# Antibody Fv variants against ribosomal protein uL3c

The target is large ribosomal subunit protein uL3c (RPL3) from Bigelowiella natans.

Target sequence: AAAARASSSALVALPGGRMIEVPHMTKDYRDVKVCSRQRKWEIREHMRDPIKMGLMGTKAGMTTYYDDEGIAHPVTVIALEAGNVVTQVKTKETDGYDAVQLAYKETRDRTIPWPERQHLRKHGNVKAMKHLKEFKIADVSEFTPGQQLKAEELFEVGDLVDVSGTSSGKGFQGSIRRWGMKRGPMSHGSKSHRQHGSIGCSATPSRVYKGLKMAGRMGNERKTVKKLPVMMVNDEEKYIVVRGSVPGKKGTIVELRPTKIVGKHC

Starting Fv, numbered sequentially along each chain: VH: QVQLVQSGAEVKKPGASVKVSCKASGYTFTDYYMHWVRQAPGQGLEWMGYINPVGGWEAYNEKFRGKATMTSDTSASTAYMELSSLRSDDTAVYYCARGELYSGYFDYWGQGTTVTVSS VL: DIVMTQSPSTLSASVGDRVTITCKASQRNDSYVAWYQQKPGKAPKLLISDASSLQSGVPSRFSGSGSGTEFTLTISSLQPDDFATYFCQQYDESPYTFGQGTKLEIK

Predicted complex (target, then binder):
Amino acid sequence: AAAARASSSALVALPGGRMIEVPHMTKDYRDVKVCSRQRKWEIREHMRDPIKMGLMGTKAGMTTYYDDEGIAHPVTVIALEAGNVVTQVKTKETDGYDAVQLAYKETRDRTIPWPERQHLRKHGNVKAMKHLKEFKIADVSEFTPGQQLKAEELFEVGDLVDVSGTSSGKGFQGSIRRWGMKRGPMSHGSKSHRQHGSIGCSATPSRVYKGLKMAGRMGNERKTVKKLPVMMVNDEEKYIVVRGSVPGKKGTIVELRPTKIVGKHC
Amino acid sequence: QVQLVQSGAEVKKPGASVKVSCKASGYTFTDYYMHWVRQAPGQGLEWMGYINPVGGWEAYNEKFRGKATMTSDTSASTAYMELSSLRSDDTAVYYCARGELYSGYFDYWGQGTTVTVSS
Amino acid sequence: DIVMTQSPSTLSASVGDRVTITCKASQRNDSYVAWYQQKPGKAPKLLISDASSLQSGVPSRFSGSGSGTEFTLTISSLQPDDFATYFCQQYDESPYTFGQGTKLEIK
């Protein structure tokens, strides 16, 4: 064995303190440069593909990986903590739409309300889980309650995924900083409500103001980073590596979904 | 009456693997998780992980990740634990134990299976 | 991981004595603590769940108490059958962990 390589590797800590070494990445990425007629056709065909199942994970950290040509590649390690267990399977016949509910990250019973615990018992006899998320997919027939999803069965190296999570918090900010708006709407000192020029004031403000920019925390919102290549999938060591950054800080729970929309620039 | 009966003692050489069985009776096998707990000679108890017989979902103590593989056969009401790449420090008594779904304590235990790894 | 620290490691006592074994958790615990008795060559036997709930078939001389980070097992009047090793276990968070054990010996 080559014993001399311990100091040259980038180590990333997973939840629970386990360290992994991200191996040298083979260059397995695609560069979309030209929006040819063939490329537009390929994009349209991909859009017809059935929506496939995703997973949940925990952001473990980022590292820099150098390929054989010396080019630096920022990558994010996403840990697969205990969970990713199918619970409720919804069908058009029972629920009006097709979806698979996924439970992630085991937690203690008393942090979960009794009705939710009964829901988990009914749907696969699943232990208390911190996160329940629904994935709307094309075909639910392959999924049963209690089933453990394996990342290597869902993703391959080179697949593009969309990663959703809560962005980093920056504290409370007025709409000026968050949205780049001038101070006008907030400077009137009104206790009433936010107002934008495209819709008037009304007596039912929150519904009428759908889509309005509002004061709020900068960051700390659901964000999706799209089209991240999967660089590595390892169910035995319980992680996935994607190229680029994902939303949130170390420890943020993220949702990985197969990318539906590719090749936006033509 | 609830009973967990484990397979007999095993003597193995380093590098080998061993598969321990735990046959359950006296209750509905799929209603409870099956846990595995290790006890090295003269040592305390270490929780290794569990399997949910419904769907085959498994979870491991990180200390035993890659060492232990837990499976079950619901038609035989039997849980299995396989230990791979055995080392002398894997010498221990291995117990199966039934766990309540939402409480995490172990109300019924198997008699234990001694696994001895000697060079 | 939550560390469960038992004290004492060994306890010598006579029949009829009142004995107390303490288990301290490394973080606050919502009474997700169990106590087990183990005799040589035998599997552990559950005595107490949820810090204080006595299991069916366990003599009433056994009792459990505690909250937060400190939990105790008490045997009010020690019997000859009670000389064994005792373990606490937390199931508040995975991985579930046991104390190192307390060996109760005849004085």

Every structure and binding effect described here is computed rather than measured.

## VH V54Y

In the starting Fv, VH V54 in CDR-H2 rests against target G124. Is predicted binding gained or reduced with V54Y?

It is reduced, so the start remains the current lead. The candidate has no reliable pose, but a tyrosine ring may be too bulky this close to the target backbone.

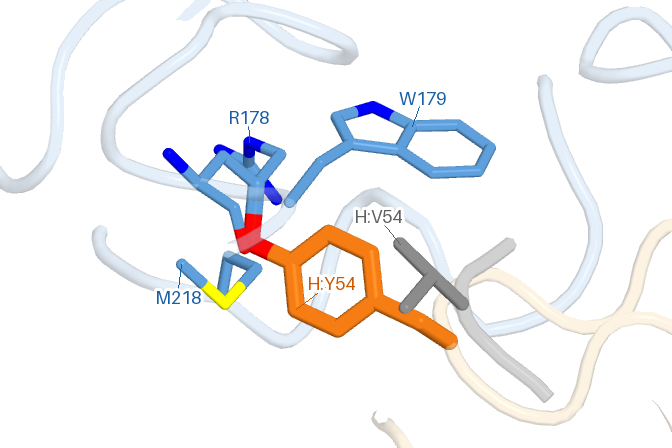
VH V54Y, with the old binder overlaid on the new pose, shows the old side chain in gray, the new one in orange, and target R178, W179 and M218 in blue. The close-ups each come from a single predicted structure, whose polar contacts are dashed; the discussion ignores those that don't recur across predictions.

## VH Y33Q/V54D

VH Y33 in CDR-H1 lies against target K127 and hydrogen-bonds to the backbone of target N125 and K127, while VH V54 touches target G124. Is Y33Q/V54D predicted to be the better binder?

No, it is predicted far worse and is dropped. Its placement is uncertain. Losing the ring, putting a charge against the target loop, or both could be responsible.

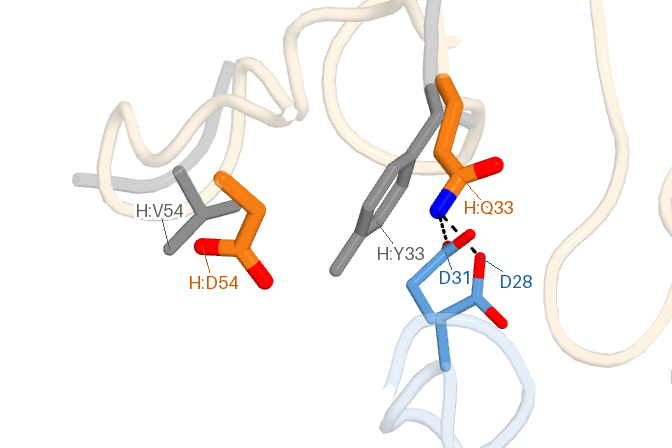
VH Y33Q/V54D appears with target D28 and D31, the old binder overlaid on the new pose.

## VH V54T / VL N29I

VH V54 contacts target G124, whereas VL N29 in CDR-L1 has no consistent partner on the target. What verdict would you give threonine and isoleucine at these respective positions?

Favourable: predicted binding goes up, and this becomes the current lead. VH T54 still touches target G124, and VL I29 makes no lasting contact. VL D30 trades its backbone hydrogen bond to target R110 for a salt bridge, VL D92 also bridges to that arginine, and VL E93 meets target R108. VL Y32 loses its contact with target R108 and its hydrogen bond to R110.

Threonine adds polarity at valine's size, and isoleucine may shift CDR-L1, but their contributions cannot be separated.

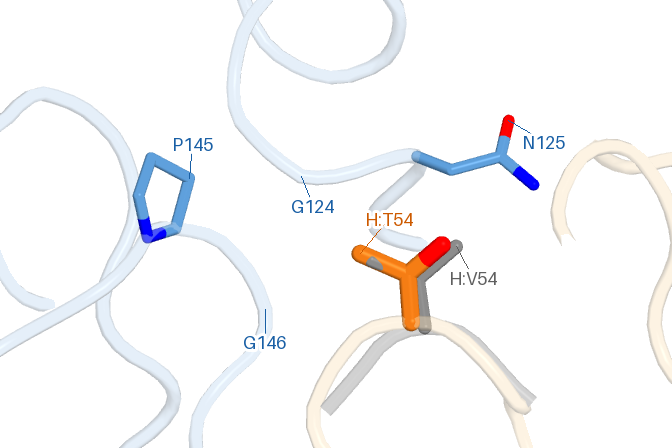
VH V54T is shown with target G124, N125, P145 and G146.

## VH W57R

VH W57 in CDR-H2 packs against target V85, K127, M129 and Q148, hydrogen-bonding to the last. Does W57R reduce the binder's predicted hold?

Yes, greatly, and the current lead stays. No dependable pose emerges. Arginine probably substitutes poorly for an aromatic face on this partly hydrophobic patch, and target K127 may repel it.

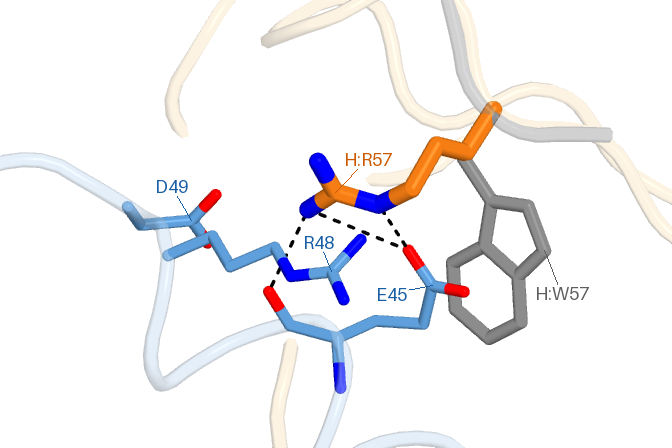
VH W57R appears with target E45, R48 and D49, the old binder overlaid on the new pose.

## VH T54V / VL Y96F

VH T54 sits against target G124, and VL Y96 in CDR-L3 only grazes target E106 and K127. Would replacing them with valine and phenylalanine make modelled binding worse or better?

Far worse, so neither mutation is kept. Each removes a hydroxyl, suggesting that polar groups matter at one or both sites, but without a trustworthy pose the cause stays open.

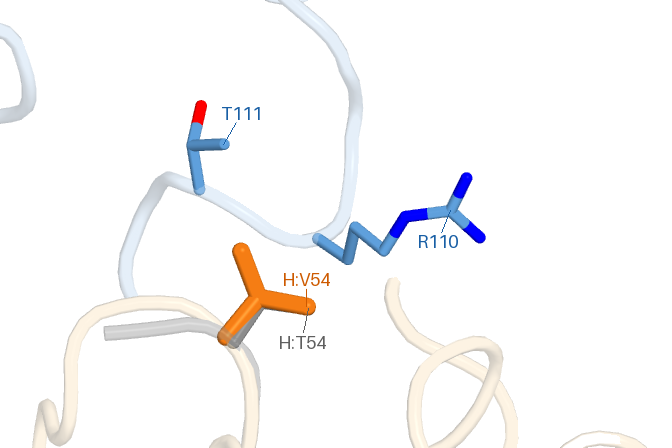
VH T54V appears with target R110 and T111, the old binder overlaid on the new pose.

## VH T54V / VL D30N

VH T54 touches target G124, and VL D30 in CDR-L1 forms a salt bridge with target R110. Would you estimate that valine and asparagine here improve, impair or maintain binding?

They are predicted to impair it severely and are dropped. The pose is unresolved. Neutral asparagine cannot keep the salt bridge, a plausible cost, though the VH mutation may contribute too.

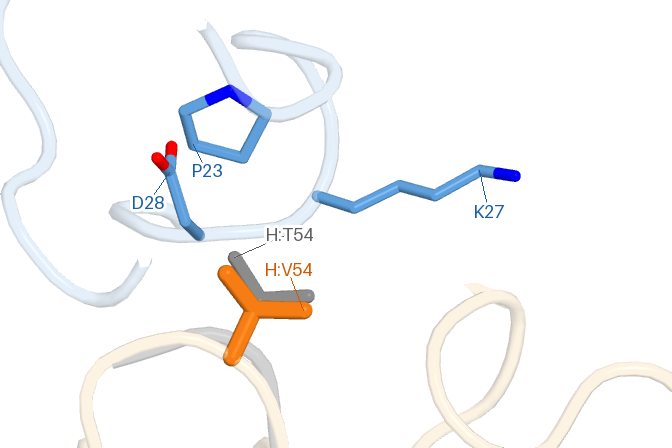
VH T54V appears with target P23, K27 and D28, the old binder overlaid on the new pose.

## VH W57Y

VH W57 covers target V85, K127, M129 and Q148. Is predicted binding gained or reduced with tyrosine?

It is gained, and W57Y joins the current lead. VH Y57 packs against target G83, V85, M129 and Q148, and hydrogen-bonds to target E106 in place of Q148. VL Y96 also gains a hydrogen bond to target K127. Unlike arginine, tyrosine seems to preserve the aromatic packing while offering a well-placed hydroxyl to the nearby carboxylate.

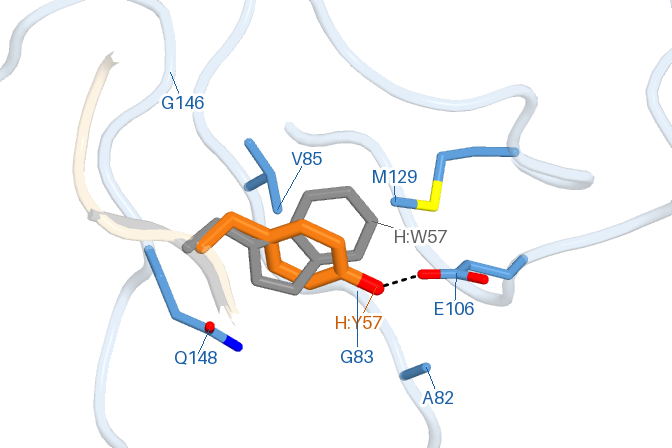
VH W57Y is shown with target A82, G83, V85, E106, M129, G146 and Q148.

## VL D92E

VL D92 in CDR-L3 forms salt bridges with both target R108 and R110. Is the D92E candidate predicted to be the better binder?

No, it is predicted far worse, and aspartate stays. The binder cannot be placed reliably. Since the charge is unchanged, the extra methylene may carry the carboxylate out of position between the arginines.

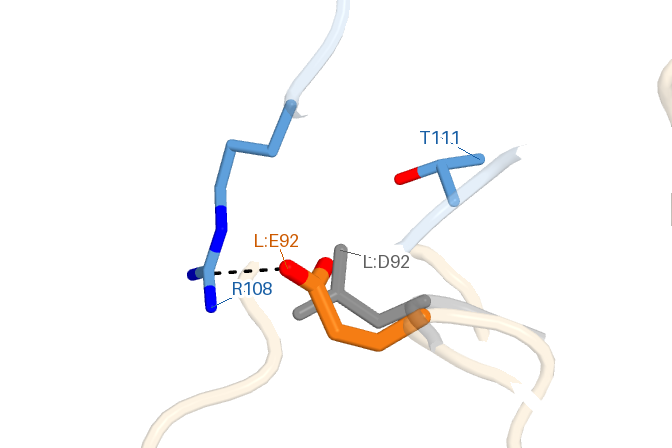
VL D92E appears with target R108 and T111, the old binder overlaid on the new pose.

## VH G56I / VL Y32D

VH G56 in CDR-H2 brushes target G146 and Q148, while VL Y32 in CDR-L1 lies against target R110. What verdict would you give isoleucine and aspartate in their places?

Unfavourable: predicted binding falls steeply, and the current lead stands. No convincing pose results. Isoleucine might strain or crowd a loop that needs glycine, and aspartate removes a ring that supports the arginine. Either could explain the loss.

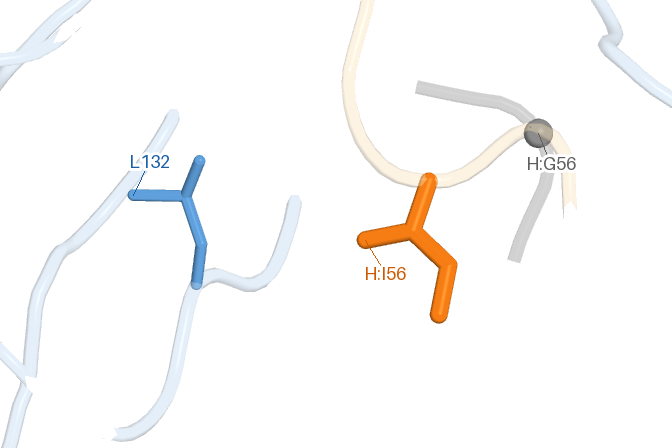
VH G56I appears with target L132, the old binder overlaid on the new pose.

## VH A59R / VL R28D

VH A59 in CDR-H2 scarcely reaches target E106, and VL R28 in CDR-L1 only skims target R110. Does changing them to arginine and aspartate loosen the predicted hold?

No, it becomes slightly firmer, making this the current lead. VH R59 packs against target A82 and E106 and forms a salt bridge with the latter, while VH Y57 loses packing on that glutamate. The backbone of VL D28 hydrogen-bonds to target R110. Both mutations complement nearby target charges, so either may supply the small gain.

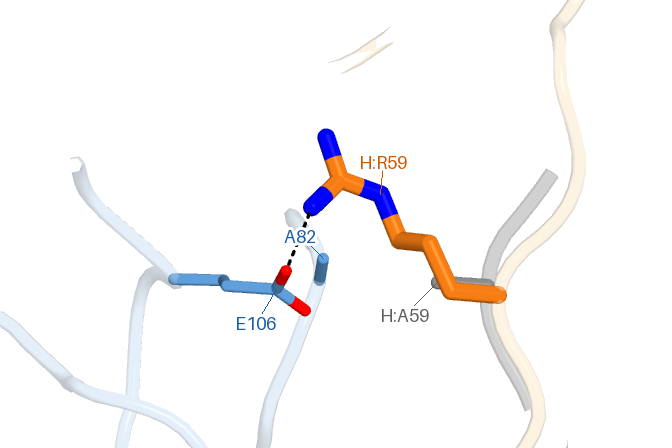
VH A59R is shown with target A82 and E106.

## VH N52Q

VH N52 in CDR-H2 hydrogen-bonds to the backbone of target G124 and N125. Would the longer glutamine make modelled binding worse or better?

Neither, appreciably, so asparagine stays. VH Q52 keeps both bonds, suggesting that either amide serves. Salt bridges appear from VH E58 to target K150 and from VH E100 to target R121, and VL D30 packs against target R110. These gains may be offset as VH T54 leaves target G124 and VH R65 loses its bond to the backbone of target E236.

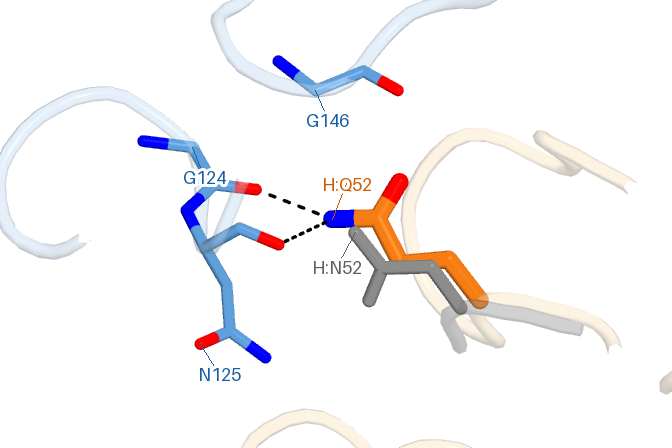
VH N52Q is shown with target G124, N125 and G146.

## VH L101Q / VL Q27E

VH L101 in CDR-H3 nestles against target R121, N125, V126 and K127, while VL Q27 in CDR-L1 has only marginal contact with target R108. Would you expect glutamine and glutamate here to improve, impair or maintain binding?

They roughly maintain predicted binding and are not carried forward. VH Q101 keeps its backbone bond to target K127 and adds a bond to the backbone of target V126, but packs only against N125 and V126. Neighbouring VH Y102 rearranges its hydrogen bonds and loses packing on target R121. VL E27 forms a salt bridge with target R108, so new polar contacts may balance the lost packing.

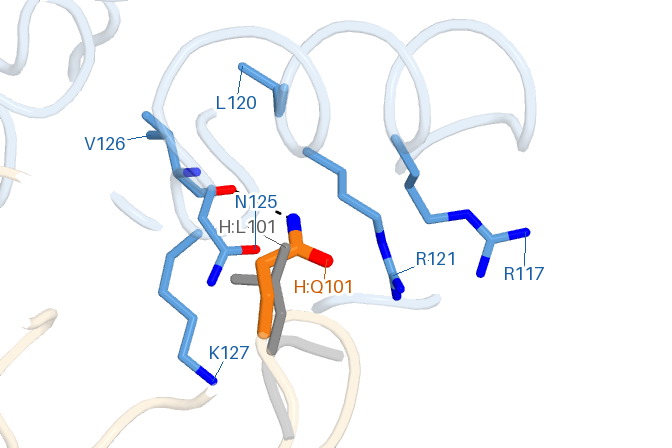
VH L101Q is shown with target R117, L120, R121, N125, V126 and K127.

## VL D92N

VL D92 pairs with target R108 and R110. Is the D92N candidate predicted to be the better binder?

No, it is predicted far worse and is set aside. There is no reliable pose. Asparagine keeps the size without the charge, so together with VL D92E it suggests that this position needs both short reach and negative charge.

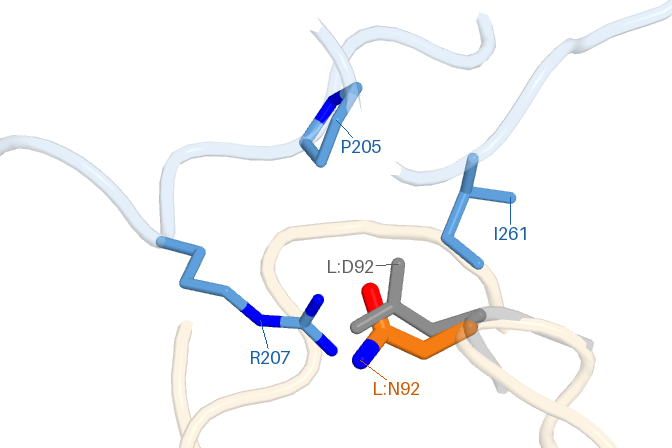
VL D92N appears with target P205, R207 and I261, the old binder overlaid on the new pose.

## VH E58K / VL D30E

VH E58 in CDR-H2 lightly touches target Q148, and VL D30 forms a salt bridge with target R110. What verdict would you give lysine and glutamate in their places?

Neutral: predicted binding is about level, and the current lead is retained. VH K58 remains peripheral, VL E30 keeps the bridge and packs against target R110, and VH E100 gains a salt bridge to target R121. VL position 30 apparently accepts either acid.

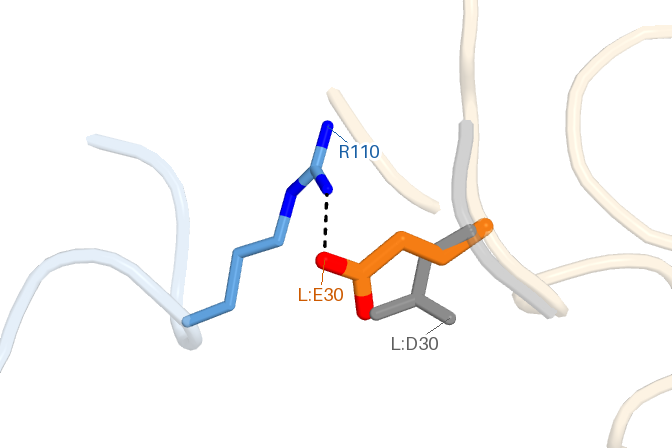
VL D30E is shown with target R110.

## VH V54T/W57Y/A59R with VL R28D/N29I

The best design overall carries these five mutations. It has a confidently modelled interface and is predicted to bind far better than the start.

Final Fv: VH: QVQLVQSGAEVKKPGASVKVSCKASGYTFTDYYMHWVRQAPGQGLEWMGYINPTGGYERYNEKFRGKATMTSDTSASTAYMELSSLRSDDTAVYYCARGELYSGYFDYWGQGTTVTVSS VL: DIVMTQSPSTLSASVGDRVTITCKASQDIDSYVAWYQQKPGKAPKLLISDASSLQSGVPSRFSGSGSGTEFTLTISSLQPDDFATYFCQQYDESPYTFGQGTKLEIK

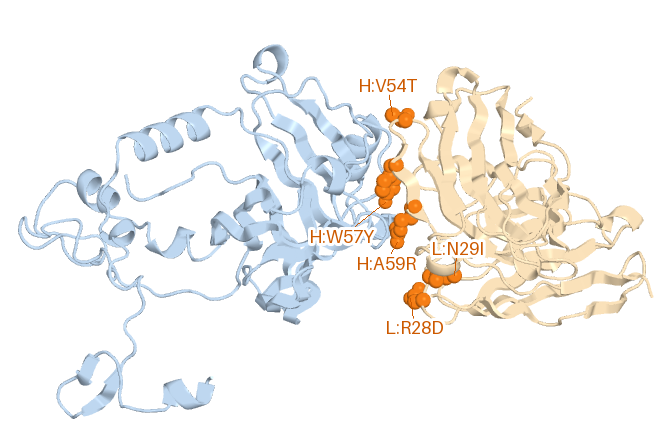
The whole final complex shows the target in pale blue and the binder in pale orange, with side chains that differ from the start as orange spheres.

## What this target wants

Around target R108 and R110, the predictions favour an acidic VL surface: specifically aspartate at VL 92, either acid at VL 30, and possibly aspartate at VL 28, with the ring of VL Y32 alongside.

At target V85, E106 and M129, they favour an aromatic at VH 57, with tyrosine ahead of tryptophan. VH R59 may add a little by pairing with target E106.

Target loop G124–K127 is held in the model largely through its backbone, by VH Y33, an amide at VH 52 and VH Y102, with packing from VH L101 and a hydrogen bond from VL Y96. A compact, neutral residue such as threonine appears to suit VH 54.

The predictions argue against tyrosine at VH 54, arginine at VH 57, and lengthening or neutralising VL D92. VH Y33Q, V54D, T54V and G56I, and VL D30N, Y32D and Y96F, also warrant caution, although each is seen only in a pair.